# Antibody side chains against a HicB-like antitoxin

The surface this antibody Fv covers runs from a largely hydrophobic stretch of strands, across a proline-glycine loop, to a more polar helix and the loop beyond it. It belongs to a bacterial protein containing a HicB-like antitoxin domain of a toxin-antitoxin system.

Target sequence: MSKLLKYTVILEKGTSSYGAYVPDLPGCVAVGETKEEVLQLIQEAISFHLEDLQESGQPIPQPTSTSEIVTLSI

Starting design: VH: QVQLVQSGAEVKKPGASVKVSCKAFGYTFTDYMMHWVRQAPGQGLEWVGWIFIILDVTNYAQKFQGRVTMTRDTSISTAYMELSRLRSDDTAVYYCAREDIRLYKLDIWGQGTMVTVSS VL: DIQMTQSPSSVSASVGDRVTIACRASESVSRRFNWYQQRPGKAPQLLIYAASNLESGVPSRFSGSGSGTDFTLTINSLQPEDFATYYCQQNLHPPLTFGGGTKLEIK

Here is the predicted structure of the unmutated complex.
Amino acid sequence: MSKLLKYTVILEKGTSSYGAYVPDLPGCVAVGETKEEVLQLIQEAISFHLEDLQESGQPIPQPTSTSEIVTLSI
Amino acid sequence: QVQLVQSGAEVKKPGASVKVSCKAFGYTFTDYMMHWVRQAPGQGLEWVGWIFIILDVTNYAQKFQGRVTMTRDTSISTAYMELSRLRSDDTAVYYCAREDIRLYKLDIWGQGTMVTVSS
Amino acid sequence: DIQMTQSPSSVSASVGDRVTIACRASESVSRRFNWYQQRPGKAPQLLIYAASNLESGVPSRFSGSGSGTDFTLTINSLQPEDFATYYCQQNLHPPLTFGGGTKLEIK
Repeated sequence: MSKLLKYTVILEKGTSSYGAYVPDLPGCVAVGETKEEVLQLIQEAISFHLEDLQESGQPIPQPTSTSEIVTLSI
Repeated sequence: QVQLVQSGAEVKKPGASVKVSCKAFGYTFTDYMMHWVRQAPGQGLEWVGWIFIILDVTNYAQKFQGRVTMTRDTSISTAYMELSRLRSDDTAVYYCAREDIRLYKLDIWGQGTMVTVSS
Repeated sequence: DIQMTQSPSSVSASVGDRVTIACRASESVSRRFNWYQQRPGKAPQLLIYAASNLESGVPSRFSGSGSGTDFTLTINSLQPEDFATYYCQQNLHPPLTFGGGTKLEIK
């Protein structure tokens, strides 16, 4: 049975593109032209980063960051 | 042509602040991470921090935490590093260097900005 | 922090010689490892990325090898323009760290 790892990804739209980063994996980032593209790219970047850590014998950083949506009336 | 052009040399007194600029040419500024690296006279290279340009997310080396601020203006493709409460051991050449975020390499470097801190 | 230890700190060699520079990381950095050349009075320039990949425009007399903790830069048939200081660098974990440098002097 596969183990699922869940990392928080922060995604923001810029003027003409999207950026993504992973708070628990510093330097793990992506840029894409669409939301769909950047989500695919950050997923690939996470996979490569974790593979590099495993090959080096480093422990996999556990997810500690979360995000919350707060709704306000204004 | 791809290049990074930095602001000119600065002479400062202890306790002052300095703000170095780094203007990007020939590439999509927001596609890359920008690093700042310094080199004291006759010494090696020391990482100061990075800024992920598109999201304005920063990471600073611990020794500069609280004294350094990295910013950017995407409308003019320019990154900035401000170092406050200067002391004589902050005397160095300060480089900006872009990172290819897929290959984890600092492939283009600015020409450097000499910052001299003296009484 | 991951410490990067370069050796030797300096080396004198003649044109045509083969020179080897070593770099050891205090922890494994996998292949997140680069080499830079800095000529006197100039900014650093990327030579090798991912331990062994030549950056575009870098002469083939330069080569990199190693993974994990032990890395080597080799210059075959040393040329006069190779007089410079060489730095290794890891890019696995912030803070990014550089080796102390190896100054290559041409006899």

The structures and binding effects here are a computer model's plausible guesses, and none has been measured. Each candidate makes one replacement in the baseline, the best design so far. Residues are numbered sequentially along each chain, not by an antibody scheme.

## 1. Heavy-chain p.Phe52Val

In brief, the prediction for p.Phe52Val is far worse binding. This CDR-H2 phenylalanine lies against target Tyr21, Val29 and Val31. With valine, the antibody cannot be placed reliably, so its new contacts are unknown. Valine is probably too small to bridge the three strand residues.

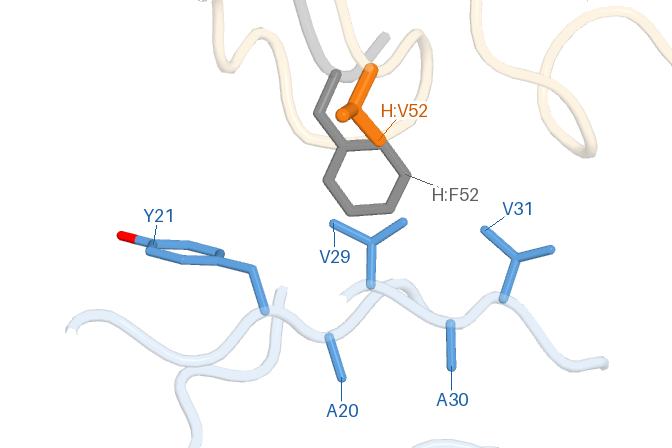
Heavy-chain p.Phe52Val, with the old side chain gray, the new one orange, and target residues including Tyr21, Val29 and Val31 blue. The close-ups each come from a single predicted structure, whose polar contacts are dashed; the discussion ignores those that don't recur across predictions.

## 2. Heavy-chain p.Leu55Ile

The p.Leu55Ile variant brings no predicted gain or loss, so leucine stays. From CDR-H2, leucine meets target Glu12, Gly19, Ala20 and Tyr21. Isoleucine keeps all but Ala20, suggesting that this contact is dispensable.

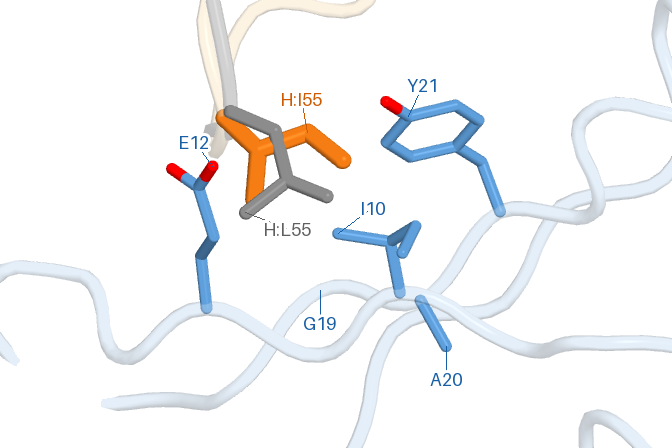
Heavy-chain p.Leu55Ile beside target Glu12, Gly19, Ala20 and Tyr21.

## 3. Light-chain p.Val29Ile

With p.Val29Ile, the antibody is expected to bind more strongly, and it becomes the baseline. This CDR-L1 valine has no consistent target contact. Isoleucine only grazes target Ser56, while light-chain Ser30 stops resting against target Asp52. These contacts do not explain the gain, though the extra carbon may adjust how the loop sits.

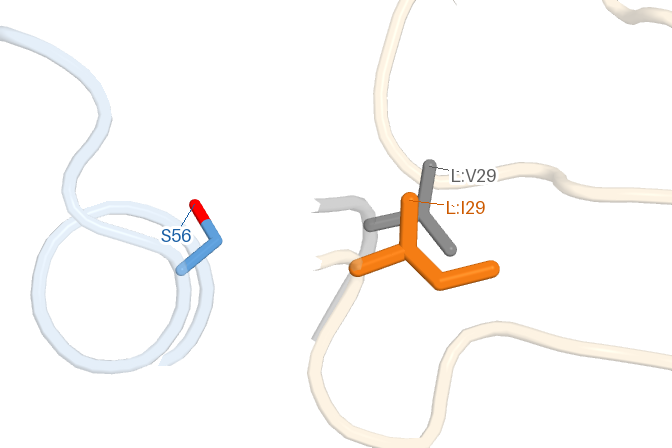
Light-chain p.Val29Ile beside target Ser56.

## 4. Heavy-chain p.Asn59Gln

If p.Asn59Gln goes ahead, modelled binding only matches the baseline, so asparagine remains. Both amides skim target Pro26 from CDR-H2, and the longer one finds no additional partner.

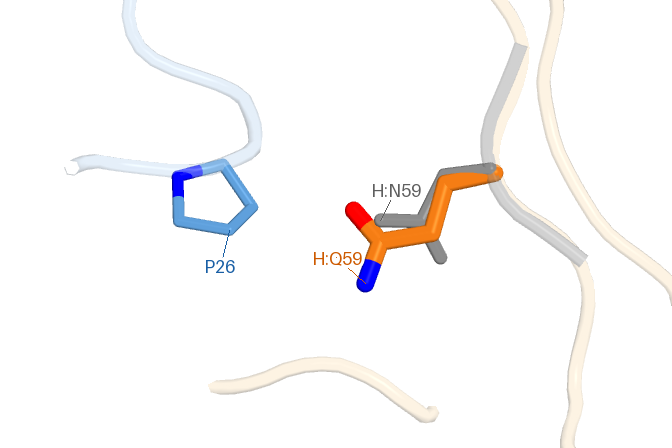
Heavy-chain p.Asn59Gln beside target Pro26.

## 5. Heavy-chain p.Tyr104Phe

Computed target engagement with p.Tyr104Phe is comparable to the baseline, which stands. Removing the hydroxyl ends a faint CDR-H3 contact with target Gly27, and heavy-chain Ile101 loses its packing against target Val31. Neither contact appears essential.

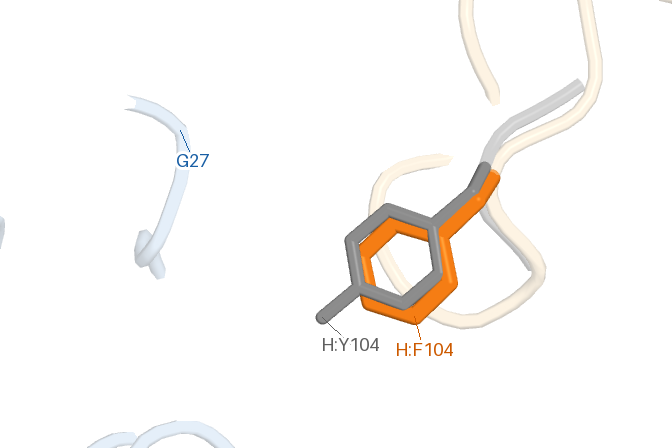
Heavy-chain p.Tyr104Phe beside target Gly27.

## 6. Heavy-chain p.Ile54Met

What p.Ile54Met does to predicted binding is leave it about as is, and it is not kept. The CDR-H2 isoleucine sits against target Tyr18, Gly19 and Val31. Methionine only brushes these and target Ser17, while light-chain Pro94 loses its packing with target Pro26. A looser hydrophobic fit seems tolerable here.

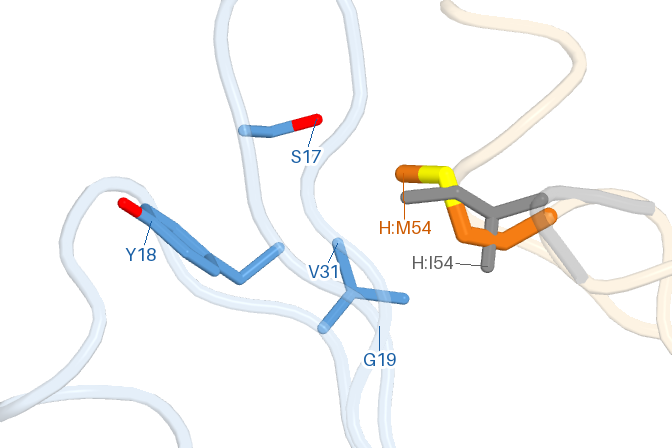
Heavy-chain p.Ile54Met beside target Ser17, Tyr18, Gly19 and Val31.

## 7. Light-chain p.Ser30Lys

Summed up in two words, modelled binding with p.Ser30Lys is far worse. In the baseline, this CDR-L1 serine hydrogen-bonds to Glu55 on the target helix. Lysine might seem suited to an acidic neighbour, but no dependable arrangement of the complex emerges. Its length may be hard to accommodate.

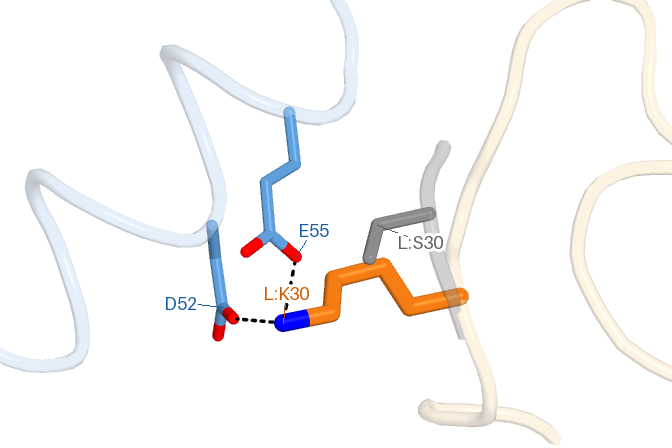
Light-chain p.Ser30Lys beside target Asp52 and Glu55.

## 8. Light-chain p.Pro94Tyr

The p.Pro94Tyr variant is a keeper, predicted to bind far better, and becomes the baseline. Both proline and tyrosine rest on target Pro26 from CDR-L3, and light-chain His93 now meets target Gln58. Aromatic rings often stack well on proline, which could explain the gain. Removing the binder's proline may also let CDR-L3 settle differently.

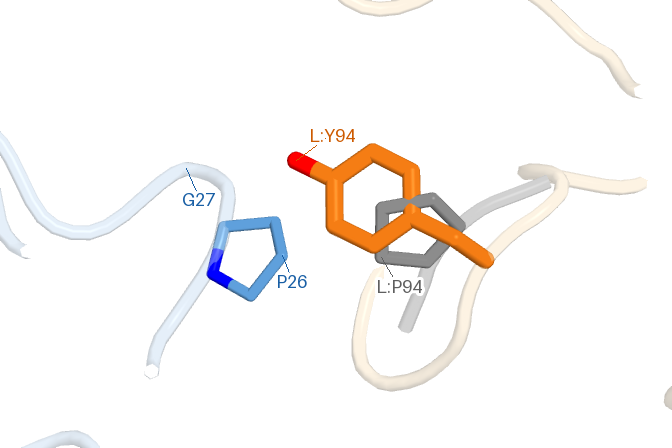
Light-chain p.Pro94Tyr beside target Pro26 and Gly27.

## 9. Light-chain p.Tyr94Gln

With p.Tyr94Gln, the antibody is expected to bind less strongly, so tyrosine stays. Glutamine still reaches target Pro26. Since both proline and glutamine trail tyrosine, the advantage probably comes from its broad aromatic face more than from freeing the backbone.

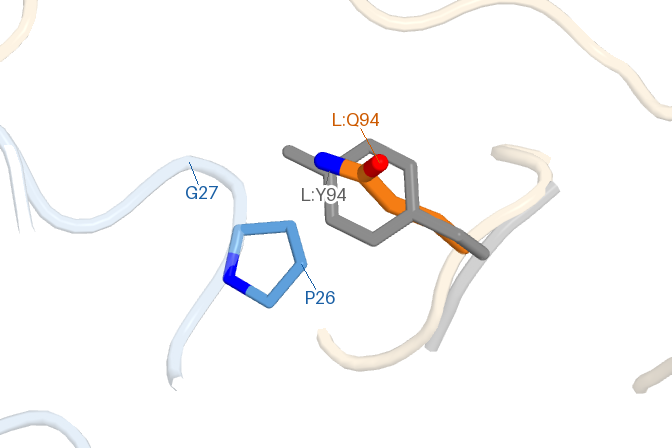
Light-chain p.Tyr94Gln beside target Pro26 and Gly27.

## 10. Light-chain p.Glu27Arg

If p.Glu27Arg goes ahead, the baseline remains the better predicted binder. The CDR-L1 glutamate hydrogen-bonds to target Gln58, and arginine does the same while also lying against it. The contacts do not account for the loss, although the reversed charge may contribute.

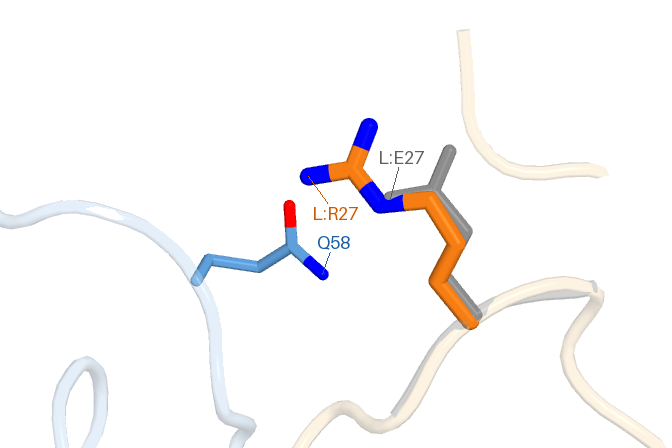
Light-chain p.Glu27Arg beside target Gln58.

## 11. Heavy-chain p.Met33Ile

The computed effect of p.Met33Ile on binding is negligible, and methionine is retained. Either CDR-H1 side chain leans on target Val29, which apparently accepts both flexible and branched hydrophobic partners.

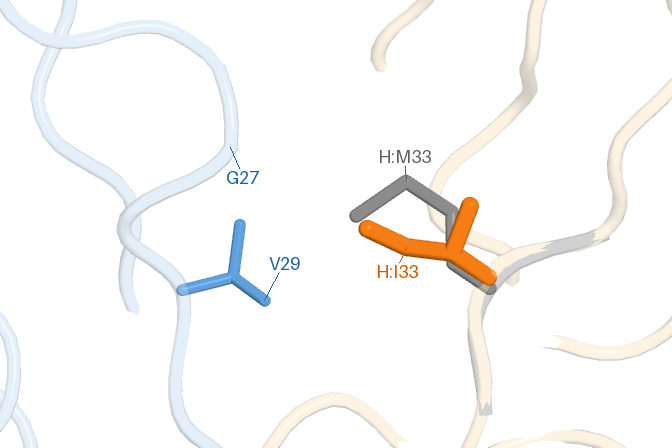
Heavy-chain p.Met33Ile beside target Gly27 and Val29.

## 12. Light-chain p.His93Leu

What p.His93Leu does to predicted binding is strengthen it, so it joins the baseline. Leucine preserves histidine's CDR-L3 contact with target Gln58, and neighbouring light-chain Tyr94 now extends onto target Gly27. Part of the benefit may therefore be indirect, through better seating of the tyrosine.

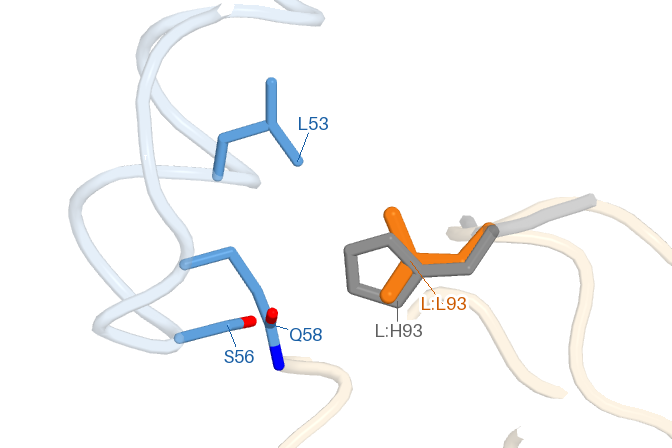
Light-chain p.His93Leu beside target Leu53, Ser56 and Gln58.

## 13. Light-chain p.Ser30Lys

In a word, the prediction for p.Ser30Lys on this newer baseline is worse. Serine touches and hydrogen-bonds to target Glu55, with a backbone hydrogen bond to target Ser56. Lysine keeps the backbone bond, lies against target Asp52 and Glu55, and forms salt bridges with both. Those bridges may not repay the cost of desolvating and ordering a long, charged side chain. Serine stays.

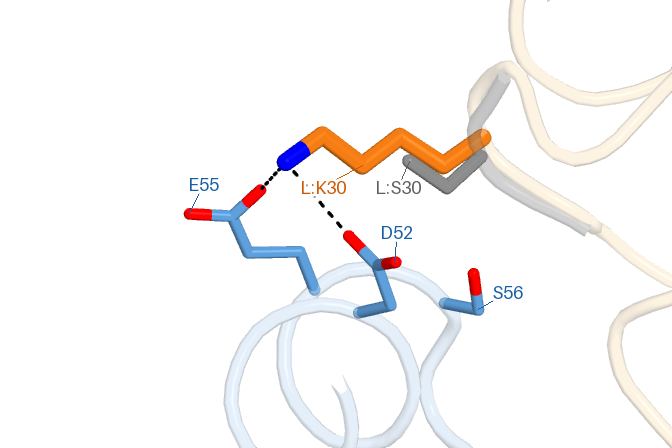
Light-chain p.Ser30Lys beside target Asp52, Glu55 and Ser56.

## 14. Heavy-chain p.Leu55Val

The p.Leu55Val variant neither gains nor loses in modelled binding and is set aside. Like isoleucine, valine gives up target Ala20 but holds target Glu12, Gly19 and Tyr21. The exact aliphatic shape seems to matter little.

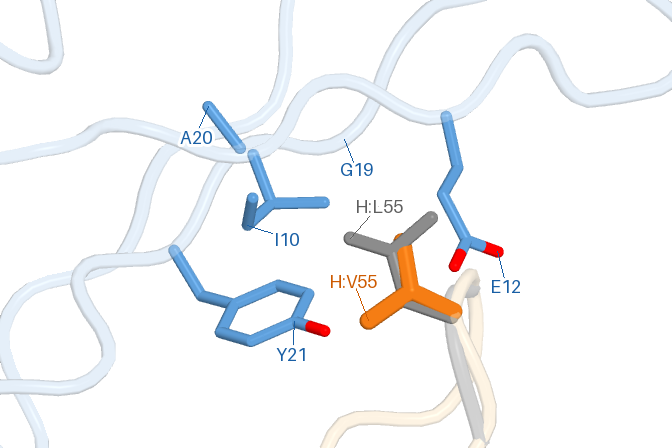
Heavy-chain p.Leu55Val beside target Glu12, Gly19, Ala20 and Tyr21.

## 15. Light-chain p.Ser28Ile

With p.Ser28Ile, the antibody is expected to bind about as strongly, leaving the baseline unchanged. Both CDR-L1 residues touch target Ser56 and make a backbone hydrogen bond to it, although light-chain Ser30 loses its packing against target Glu55. Reliance on a backbone bond could explain why such different side chains serve.

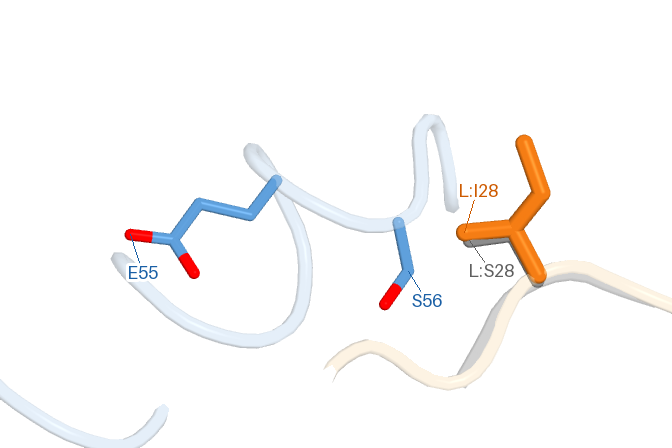
Light-chain p.Ser28Ile beside target Glu55 and Ser56.

## 16. Heavy-chain p.Ile54Arg

If p.Ile54Arg goes ahead, the baseline is still the better binder in the model. Isoleucine covers target Ser17, Tyr18, Gly19 and Val31, whereas arginine offers only a hydrogen bond to target Ser17. Light-chain Tyr94 also loses target Gly27. Since loosely fitting methionine is tolerated, the likely problem is bringing a bulky, charged group to a nonpolar patch.

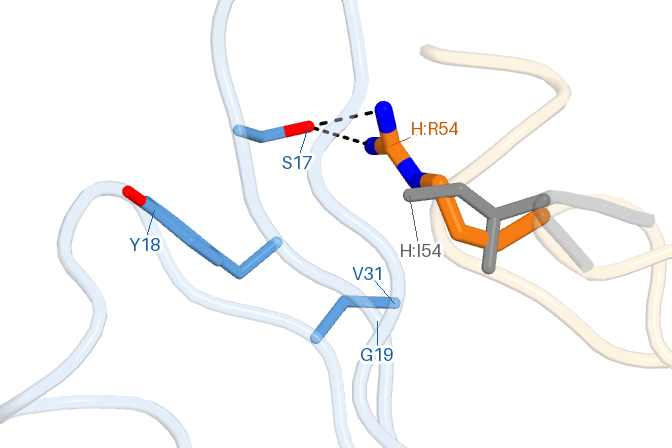
Heavy-chain p.Ile54Arg beside target Ser17, Tyr18, Gly19 and Val31.

## The design and its interface

The best design overall is candidate 12, which carries light-chain p.Val29Ile/p.His93Leu/p.Pro94Tyr and an unchanged heavy chain. It is predicted to bind far better than the start, with a confidently modelled interface.

Final design: VH: QVQLVQSGAEVKKPGASVKVSCKAFGYTFTDYMMHWVRQAPGQGLEWVGWIFIILDVTNYAQKFQGRVTMTRDTSISTAYMELSRLRSDDTAVYYCAREDIRLYKLDIWGQGTMVTVSS VL: DIQMTQSPSSVSASVGDRVTIACRASESISRRFNWYQQRPGKAPQLLIYAASNLESGVPSRFSGSGSGTDFTLTINSLQPEDFATYYCQQNLLYPLTFGGGTKLEIK

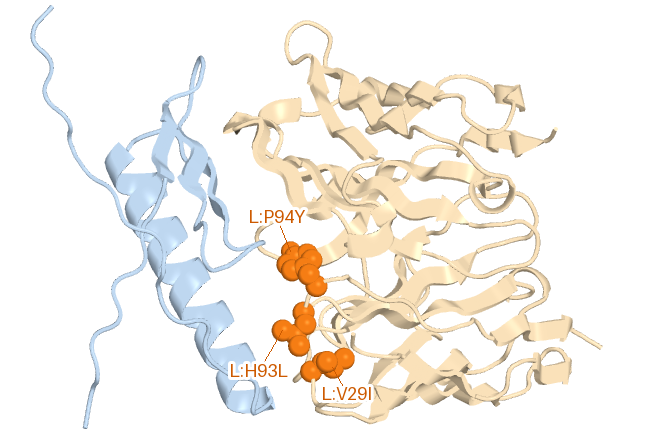
The whole final complex, with the target pale blue, the binder pale orange, and side chains that differ from the start as orange spheres.

On the target's strands, the predictions favor hydrophobic heavy-chain residues: the large ring of Phe52, a nonpolar side chain at 54, and some freedom of shape at 33 and 55. Heavy-chain Val57 and Ile101 also cover the strands, and Trp50 meets the adjoining loop, but these three are untested.

At target Pro26 and Gly27, they favor an aromatic tyrosine at light-chain 94, with leucine at 93. Along the helix and following loop, they favor light-chain Glu27, Ile29 and a small, polar Ser30. Light-chain Arg32, also untested, bonds to target His49 and Asp52.

The replacements to avoid are those that shrink heavy-chain Phe52, trade the light-chain Tyr94 ring for an amide, or put long, positive side chains at heavy-chain 54 or light-chain 27 and 30. The charged ones lower predicted binding even where they add contacts or salt bridges.